# Nanobody variants against a Streptomyces MarR family regulator

The target is a MarR family transcriptional regulator from Streptomyces, possibly a single domain of it. The modelled site combines a helical surface with neighbouring loops.

Target sequence: MTLMETPQTPGGEETLTIPKLAARAGVSRTLVHRLATNPAEGWPAPRFRPGSSRPEYPVAWFDTYWAQRQARITQGRCTDLQRGPDGA

Starting nanobody (VHH): DVQLVESGGGLVQPGGSLRLSCAASGRTSSIYMMGWFRQAPGKEREFIGAIYVPVGITYYALSEKGRFTISRDNSKNTLYLQMNSLRPEDTAVYYCAANAWFDSEDGEEEYWGQGTLVTVSS

Structure prediction before any mutation:
Amino acid sequence: MTLMETPQTPGGEETLTIPKLAARAGVSRTLVHRLATNPAEGWPAPRFRPGSSRPEYPVAWFDTYWAQRQARITQGRCTDLQRGPDGA
Amino acid sequence: DVQLVESGGGLVQPGGSLRLSCAASGRTSSIYMMGWFRQAPGKEREFIGAIYVPVGITYYALSEKGRFTISRDNSKNTLYLQMNSLRPEDTAVYYCAANAWFDSEDGEEEYWGQGTLVTVSS
């Protein structure tokens, strides 16, 4: 259940669709789509422009999210920890 | 090539309830989000709520919280909108929408149903 979001961000807050977020981060659209639909990743409620059913997400939130995710990946590689015993 | 068909609209008295259905057919396995929108006369189409597929997480517009409930059945091909405590201001054409991702194509596809009219009036 999602709570109060400003319905419009007058002149300030920018949102982007999943394909545009992927382009911004320089990664595949498939990766971003998978992250956006995974509840463990903690994405905010989608926003919708009038007349569109395409979900959009705040760019400022995404930039912070992405930087934090990249930091975890770098830290994990330095510690050389395995995620699990899957062998894949 | 996803098709959406809404049903369940009609005339209802203020304070009443109504359940809308949206049946999806075609390449439905590629759908990742379904949602409900409405358009009242003279207004822009507005978001009511959406559900991510297959996980089932739902999101609602702030103004609709508490009166409207979105759900999908076990088939995963039919979306529902339960509307309670209806008011004359809820009179609108209600639209179902779906977003699909096709890996073999260059993008996300947006699909809309034809809409179903809900009239809330004495």
């Amino acid at each position: 259940m999602t709570l109060m979001e400003t319905p419009q961000t007058p002149g300030g807050e920018e949102t982007l669709t999943i394909p545009k977020l992927a382009a911004r981060a320089g990664v595949s659209r498939t990766l971003v789509h998978r992250l956006a639909t995974n509840p463990a990743e903690g994405w905010p409620a989608p926003r919708f422009r009038p007349g569109s059913s395409r979900p959009e997400y705040p760019v400022a939130w995404f930039d912070t999210y992405w930087a934090q995710r990249q930091a975890r990946i770098t830290q994990g590689r330095c510690t050389d920890l395995q995620r699990g015993p899957d062998g894949a | 090539d996803v098709q959406l068909v809404e049903s369940g609209g009609g005339l209802v008295q203020p304070g009443g309830s109504l359940r809308l259905s949206c049946a999806a057919s075609g390449r439905t396995s590629s759908i990742y989000m379904m949602g409900w929108f409405r358009q009242a006369p003279g207004k822009e189409r507005e978001f009511i709520g959406a559900i991510y597929v297959p996980v089932g997480i739902t999101y609602y517009a702030l103004s609709e919280k508490g009166r409207f409930t979105i759900s999908r059945d076990n088939s995963k091909n039919t979306l529902y909108l339960q509307m309670n405590s209806l008011r004359p201001e809820d009179t609108a054409v209600y639209y179902c929408a779906a977003n699909a991702w096709f890996d073999s194509e260059d993008g996300e596809e947006e699909y809309w149903g034809q809409g179903t009219l809900v009239t809330v009036s004495s």

All structures and binding effects here are computed, so experiments might show otherwise. Numbering runs sequentially along each chain, without an antibody scheme, and residues belong to the binder unless marked as the target's. Each variant derives from, and is compared with, the best design so far, called the working design.

## 1. Positions 59 and 110

The p.Tyr59Thr and p.Glu110Thr changes seem to hurt predicted binding badly. In the starting design, Tyr59 in CDR2 rests against target Ala45 and Pro46, while Glu110 in CDR3 hydrogen-bonds to target Ser53. Threonine may be too short for either role, but the variant has no reliable pose, and the effects cannot be separated.

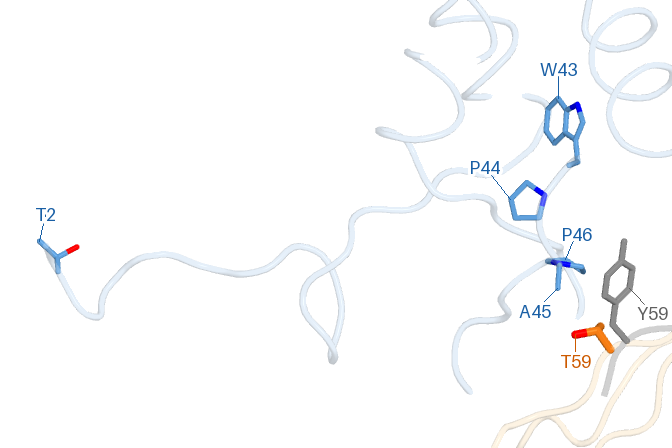
The p.Tyr59Thr site, with the old side chain gray, the new one orange, and target residues including Ala45 and Pro46 blue. Dashes in these pictures mark polar contacts in a single prediction; a bond that most other predictions lack is treated as absent in the text.

## 2. Position 106

Under p.Asp106Ser, the interface is predicted to become neither stronger nor weaker. Asp106 in CDR3 hydrogen-bonds through its backbone to target Arg29, which serine only grazes, while Asn99 gains packing against target Ser53. The aspartate appears dispensable, but the mutation is not kept.

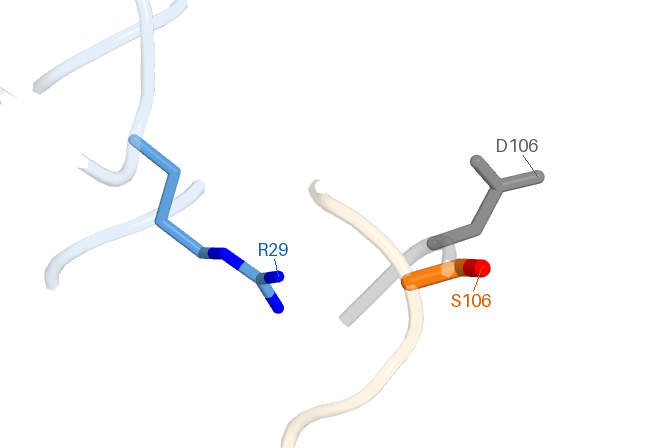
The p.Asp106Ser site beside target Arg29.

## 3. Positions 52 and 59

Versus the working design, the p.Tyr52Lys and p.Tyr59Phe variant is predicted to be the weaker binder. Tyr52 in CDR2 lies against target Thr37 and Pro46 and hydrogen-bonds to target Tyr57. Lysine replaces that ring with a flexible charge, and phenylalanine removes the Tyr59 hydroxyl. With no dependable pose, either loss could be responsible.

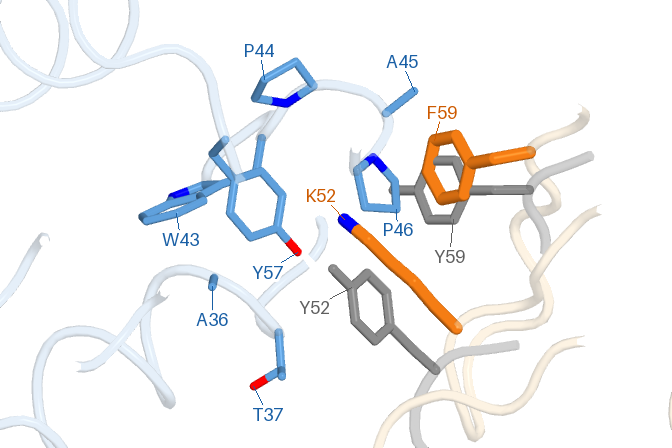
The p.Tyr59Phe and p.Tyr52Lys sites with target Thr37, Ala45, Pro46 and Tyr57.

## 4. Positions 57, 108 and 110

Together, p.Ile57Tyr, p.Glu108Gln and p.Glu110Asp seem to hurt modelled binding. Ile57 in CDR2 contacts target Pro39, and the Glu108 backbone bonds to target Arg54. The mutations add bulk at 57, remove charge at 108 and shorten the acid reaching target Ser53. The new placement is too uncertain to single out a cause.

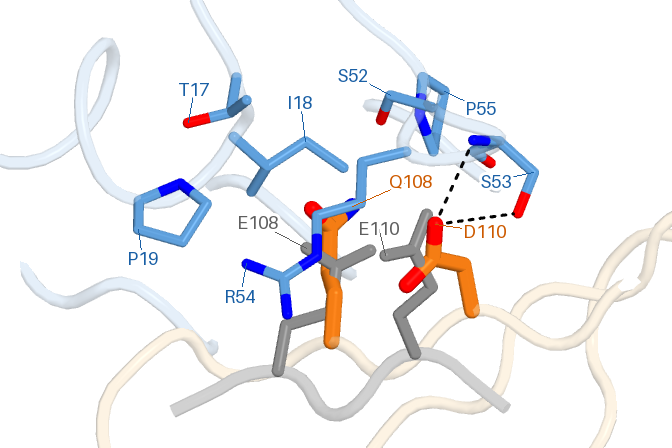
The p.Glu110Asp and p.Glu108Gln sites with target Pro19, Ser53 and Arg54.

## 5. Positions 99 and 101

Under p.Asn99His and p.Trp101Phe, the interface is expected to weaken. In CDR3, Asn99 hydrogen-bonds to target Ser53, and Trp101 lies against target Arg29 and His33. Histidine may crowd the target loop, and phenylalanine offers less surface than tryptophan, though no trustworthy pose supports either explanation.

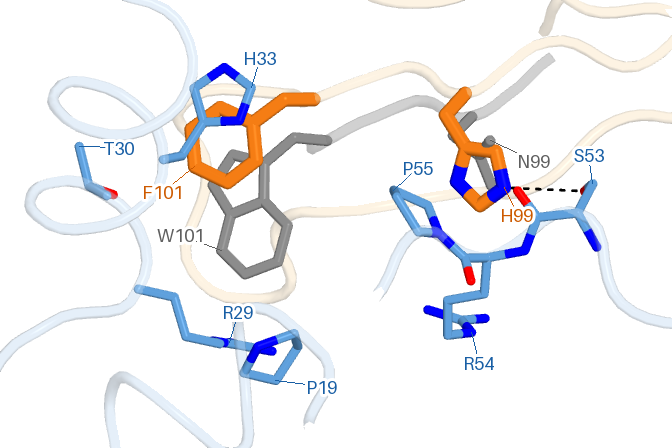
The p.Asn99His and p.Trp101Phe sites with target Arg29, His33 and Ser53.

## 6. Position 108

Versus the working design, p.Glu108Ile gives the weaker predicted binder. Isoleucine keeps the backbone hydrogen bond to target Arg54 and adds packing against target Pro19, so the contacts do not explain the decline. Losing a negative charge near the arginine is one possible cause.

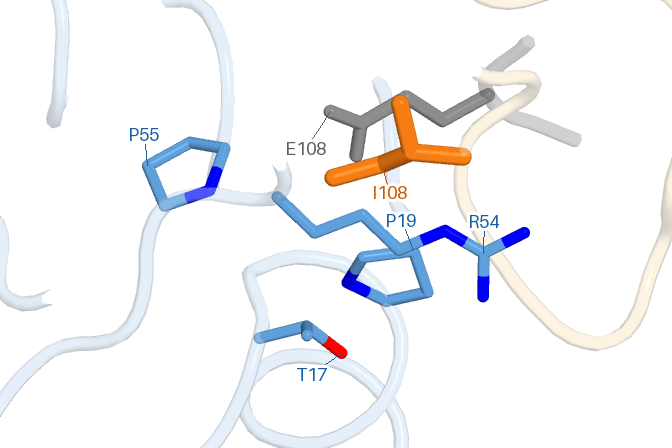
The p.Glu108Ile site with target Thr17, Pro19, Arg54 and Pro55.

## 7. Position 110

The p.Glu110Arg change seems to hurt predicted binding severely. Glu110 hydrogen-bonds to the side chain and backbone of target Ser53 and lies against target Arg54, whereas the variant cannot be placed confidently. A positive side chain plausibly disrupts those bonds and repels the target arginine.

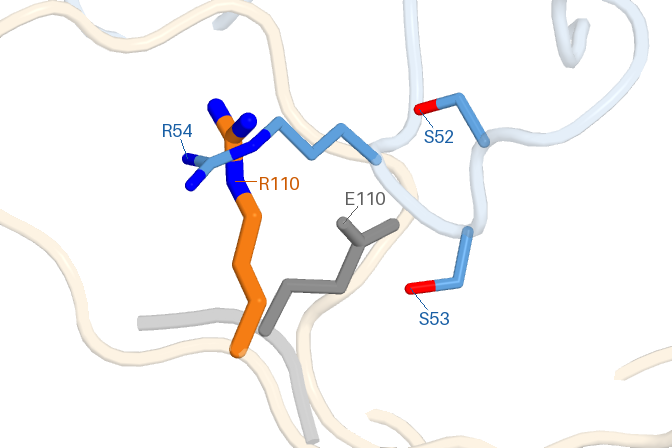
The p.Glu110Arg variant laid onto the earlier design's pose, with target Ser52, Ser53 and Arg54.

## 8. Positions 99 and 103

Under p.Asn99Phe and p.Asp103Leu, the computed interface becomes much weaker. Phenylalanine puts a bulky ring where Asn99 meets target Ser53, and leucine removes a CDR3 charge that only brushes target Thr30. No reliable pose emerges, and both crowding and an exposed hydrophobic group are possible costs.

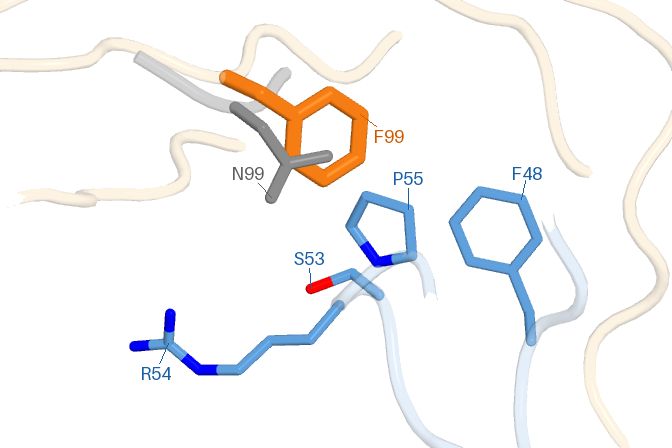
The p.Asn99Phe site with target Phe48, Ser53, Arg54 and Pro55.

## 9. Positions 98 and 108

Against the working design, the p.Ala98Leu and p.Glu108Leu variant is expected to bind more weakly. Ala98 sits at the edge of contact with target Ser53, and the Glu108 backbone bonds to target Arg54. The new contacts are unresolved. The result echoes isoleucine at 108, although bulk at 98 may contribute.

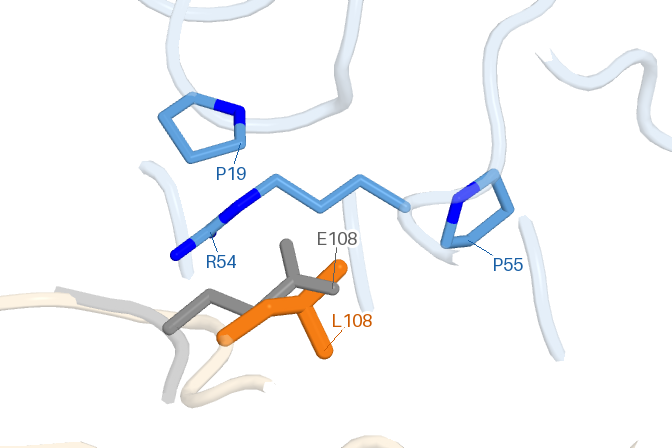
The p.Glu108Leu site with target Pro19, Arg54 and Pro55.

## 10. Positions 32 and 33

The p.Tyr32Met and p.Met33Ile changes seem to hurt computed binding, so the starting sequence remains the working design. In CDR1, Tyr32 contacts target His33 and Pro55, while Met33 contacts target Phe48 and Pro55. Removing a ring and adding a branched side chain may spoil this fit, but the variant's pose is uncertain.

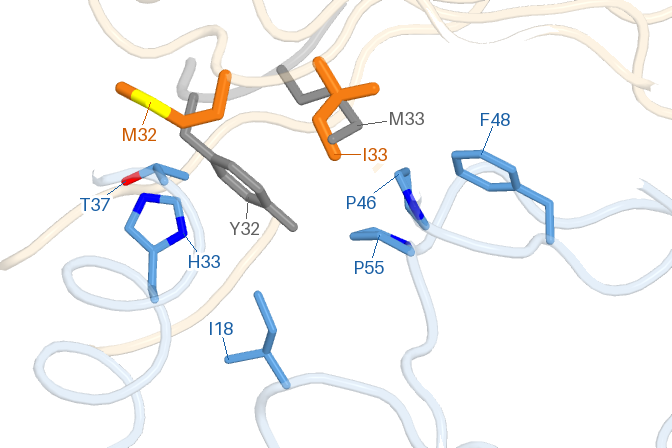
The p.Tyr32Met and p.Met33Ile sites with target His33, Phe48 and Pro55.

## 11. Positions 102 and 104

Under p.Phe102Thr and p.Ser104Asp, the interface is predicted to become stronger, and both mutations are carried forward. Neither original CDR3 residue holds a steady contact, and their replacements only skim target Arg29. Glu108 exchanges its backbone bond to target Arg54 for packing against target Pro19, and Val55 loses its packing against target Pro39. These shifts do not clearly explain the gain, though a more polar, acidic loop may suit target Arg29.

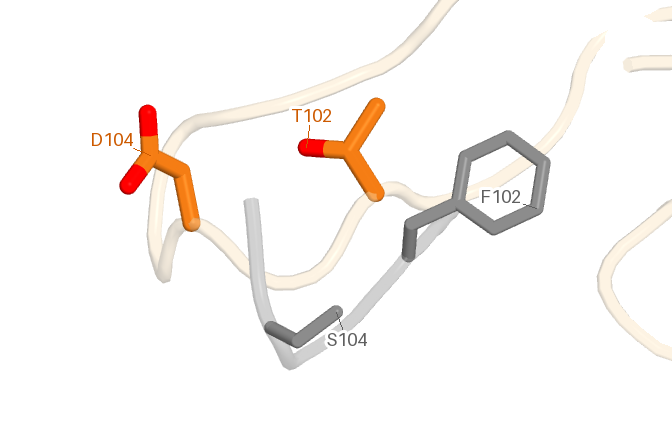
The p.Ser104Asp and p.Phe102Thr sites, with the old binder laid onto the new pose and no target residue close enough to draw.

## 12. Positions 32, 55 and 108

Versus the working design, the p.Tyr32Asn, p.Val55Gln and p.Glu108Tyr variant is predicted to bind about equally well and is not kept. Asn32 retains target His33 but loses target Pro55. Gln55 hydrogen-bonds to target Thr37, which valine hardly reaches. Tyr108 extends packing from target Pro19 to target Arg54 and Pro55, and Glu110 gains a salt bridge to that arginine. These gains may offset the lost ring at 32 and charge at 108.

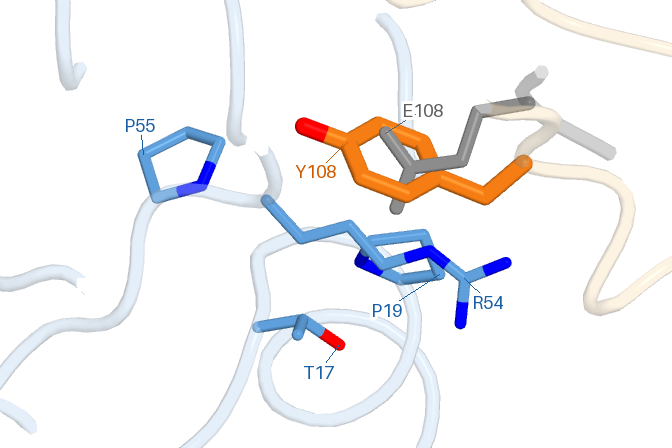
The p.Glu108Tyr site with target Thr17, Pro19, Arg54 and Pro55.

## 13. Position 54

The p.Pro54Asp change seems to help predicted binding greatly and joins the working design. Pro54 in CDR2 has no lasting contact, whereas aspartate hydrogen-bonds to target His33. Tyr52 also gains packing against that histidine, and Trp101 against target Pro19. Besides adding a hydrogen-bond acceptor, replacing the rigid proline may let the loop settle better.

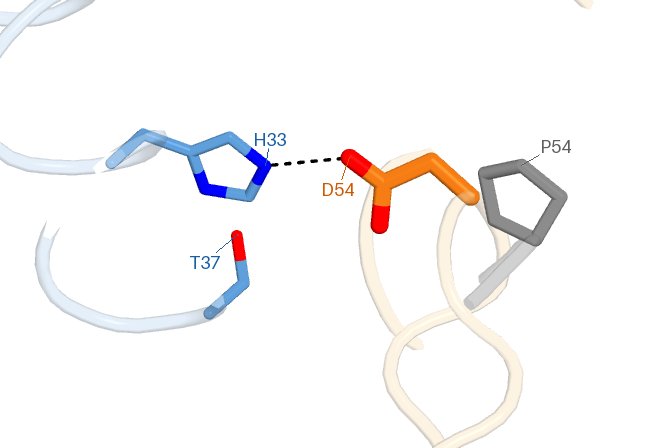
The p.Pro54Asp site with target His33 and Thr37.

## 14. Positions 97, 104 and 105

Under p.Ala97Arg, p.Asp104Ser and p.Glu105Ala, the modelled interface becomes far weaker. Arg97 hydrogen-bonds to target Ser53, which alanine scarcely meets, but Glu110 loses its packing there and its bond to that serine's backbone. Positions 104 and 105 keep their backbone bonds to target Arg29, although the Glu105 side-chain bond disappears. Together, the mutations make CDR3 less negative, which probably suits the target's arginines poorly.

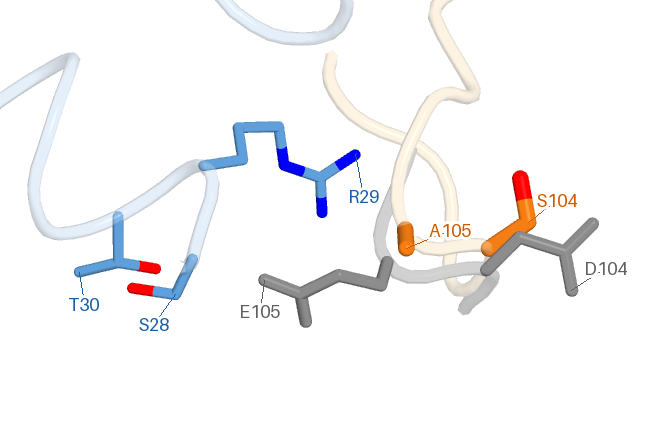
The p.Glu105Ala and p.Asp104Ser sites with target Ser28, Arg29 and Thr30.

## 15. Positions 33 and 105

Compared with the working design, p.Met33Ala with p.Glu105Asp gives about the same predicted binding, and the variant is set aside. Alanine gives up the Met33 packing against target Phe48 and Pro55, while Tyr52 picks up that proline, perhaps compensating. Asp105 keeps the backbone bond to target Arg29 but lacks the bond made by glutamate's longer side chain.

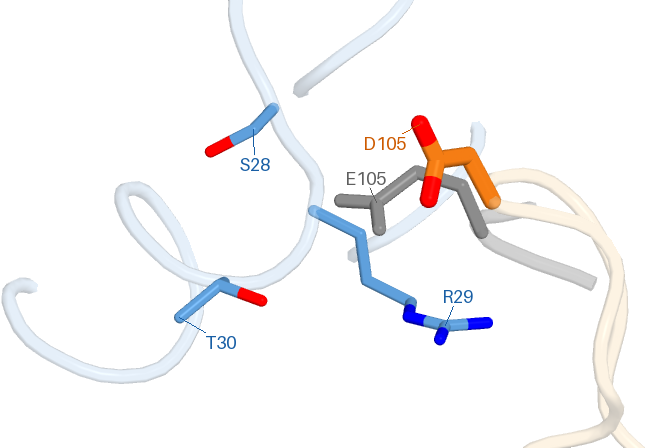
The p.Glu105Asp site with target Ser28, Arg29 and Thr30.

## 16. Positions 33, 99 and 105

The p.Met33Ala, p.Asn99Val and p.Glu105Asp changes seem to help modelled binding, and all are carried forward. Only Val99 distinguishes this from the neutral variant 15, so it earns the credit in this background. Valine replaces hydrogen bonds to target Ser53 with packing, suggesting that compact shape matters more here than polarity. Ala33 and Asp105 make only marginal contact. Glu110 trades packing against target Ser53 for a salt bridge to target Arg54, and Asp54 loses its bond to target His33.

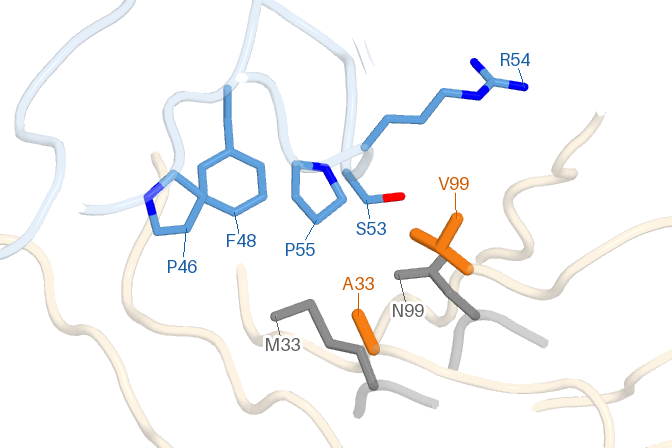
The p.Asn99Val and p.Met33Ala sites with target Phe48, Ser53, Arg54 and Pro55.

## 17. Positions 59 and 99

Under p.Tyr59Lys and p.Val99Trp, the interface is expected to weaken sharply. Lysine removes the ring covering target Ala45 and Pro46, and tryptophan is probably too large for valine's place beside target Ser53. No credible pose results, and neither mutation can be blamed alone.

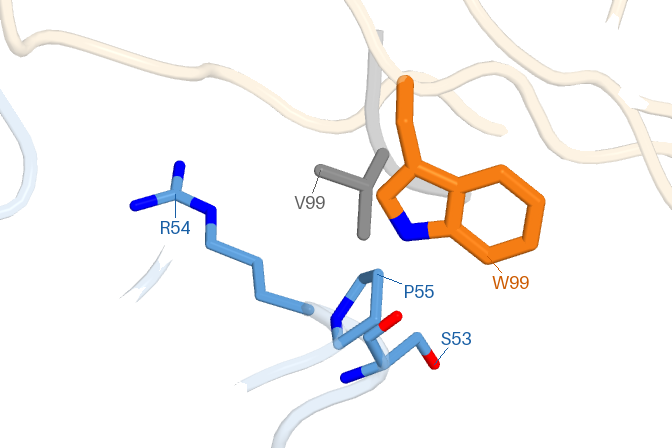
The p.Val99Trp site with target Ser53, Arg54 and Pro55.

## 18. Positions 101, 102 and 109

Versus the working design, the p.Trp101Glu, p.Thr102Asn and p.Glu109Trp variant is predicted to be much the weaker binder. Trp101 spans target Ile18, Pro19, Arg29 and His33, the Thr102 backbone bonds to target Arg29, and Glu109 just reaches target Arg54. Losing the broad indole surface at 101 is a plausible cause, but it is not isolated, and the new pose is unreliable.

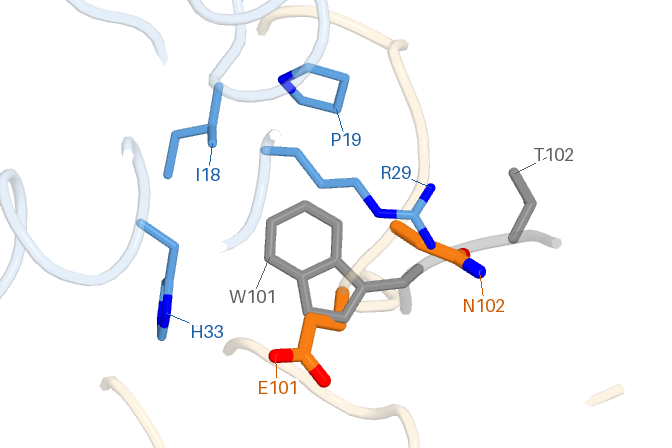
The p.Trp101Glu and p.Thr102Asn sites laid onto the earlier design's pose, with target Ile18, Pro19, Arg29 and His33.

## 19. Position 108

The p.Glu108Tyr change seems to hurt predicted binding greatly and is not kept. Glu108 now lies against target Thr17 and Pro19 and forms a salt bridge with target Arg54. Tyrosine contacts the proline and arginine but cannot pair charges. It may be tolerated in variant 12 because Glu108 has no salt bridge to lose there, or because the accompanying mutations compensate.

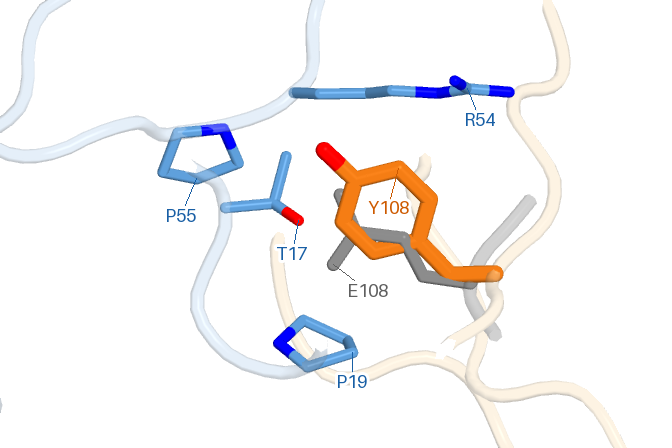
The p.Glu108Tyr site with target Thr17, Pro19, Arg54 and Pro55.

## What the predictions favor

Variant 16 is the best overall, with a confidently modelled interface and far better predicted binding than the start. It carries p.Met33Ala, p.Pro54Asp, p.Asn99Val, p.Phe102Thr, p.Ser104Asp and p.Glu105Asp.

Final sequence: DVQLVESGGGLVQPGGSLRLSCAASGRTSSIYAMGWFRQAPGKEREFIGAIYVDVGITYYALSEKGRFTISRDNSKNTLYLQMNSLRPEDTAVYYCAAVAWTDDDDGEEEYWGQGTLVTVSS

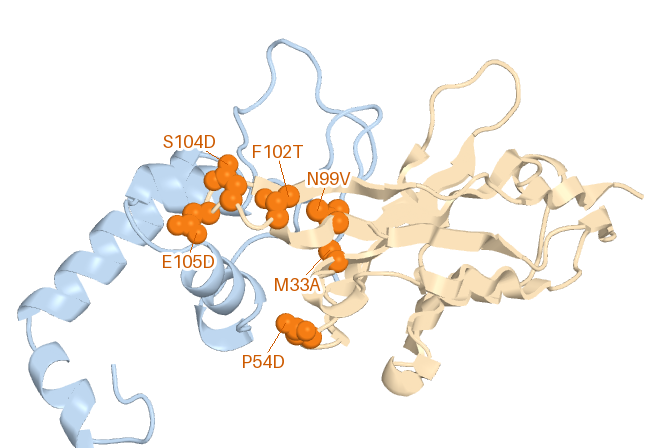
The final complex, with the target pale blue, the binder pale orange, and side chains that differ from the start as orange spheres.

The predictions favor an acidic CDR3. Glutamates at 108 and 110 pair with target Arg54, and Glu110 also hydrogen-bonds to target Ser53. The polar stretch containing Thr102, Asp104 and Gly107 holds target Arg29 through backbone bonds.

Aromatic residues supply much of the packing: Trp101 against the target's helices, Tyr32 and Tyr52 against target His33 and Pro55, and Tyr59 against target Ala45 and Pro46. They are varied only alongside other mutations, so their individual worth is inferred. Framework Phe37, Phe47 and Trp112 also contact the target loop but are untested.

The clearest predicted gains come from aspartate in place of proline at 54, although its hydrogen bond does not persist, and from a compact valine at 99. The predictions argue against positive charge at 110 and uncharged replacements at 108. On the less direct evidence of combined mutations, they also disfavor rings at 99, a shorter side chain at 110, and loss of the aromatics at 52, 59 and 101.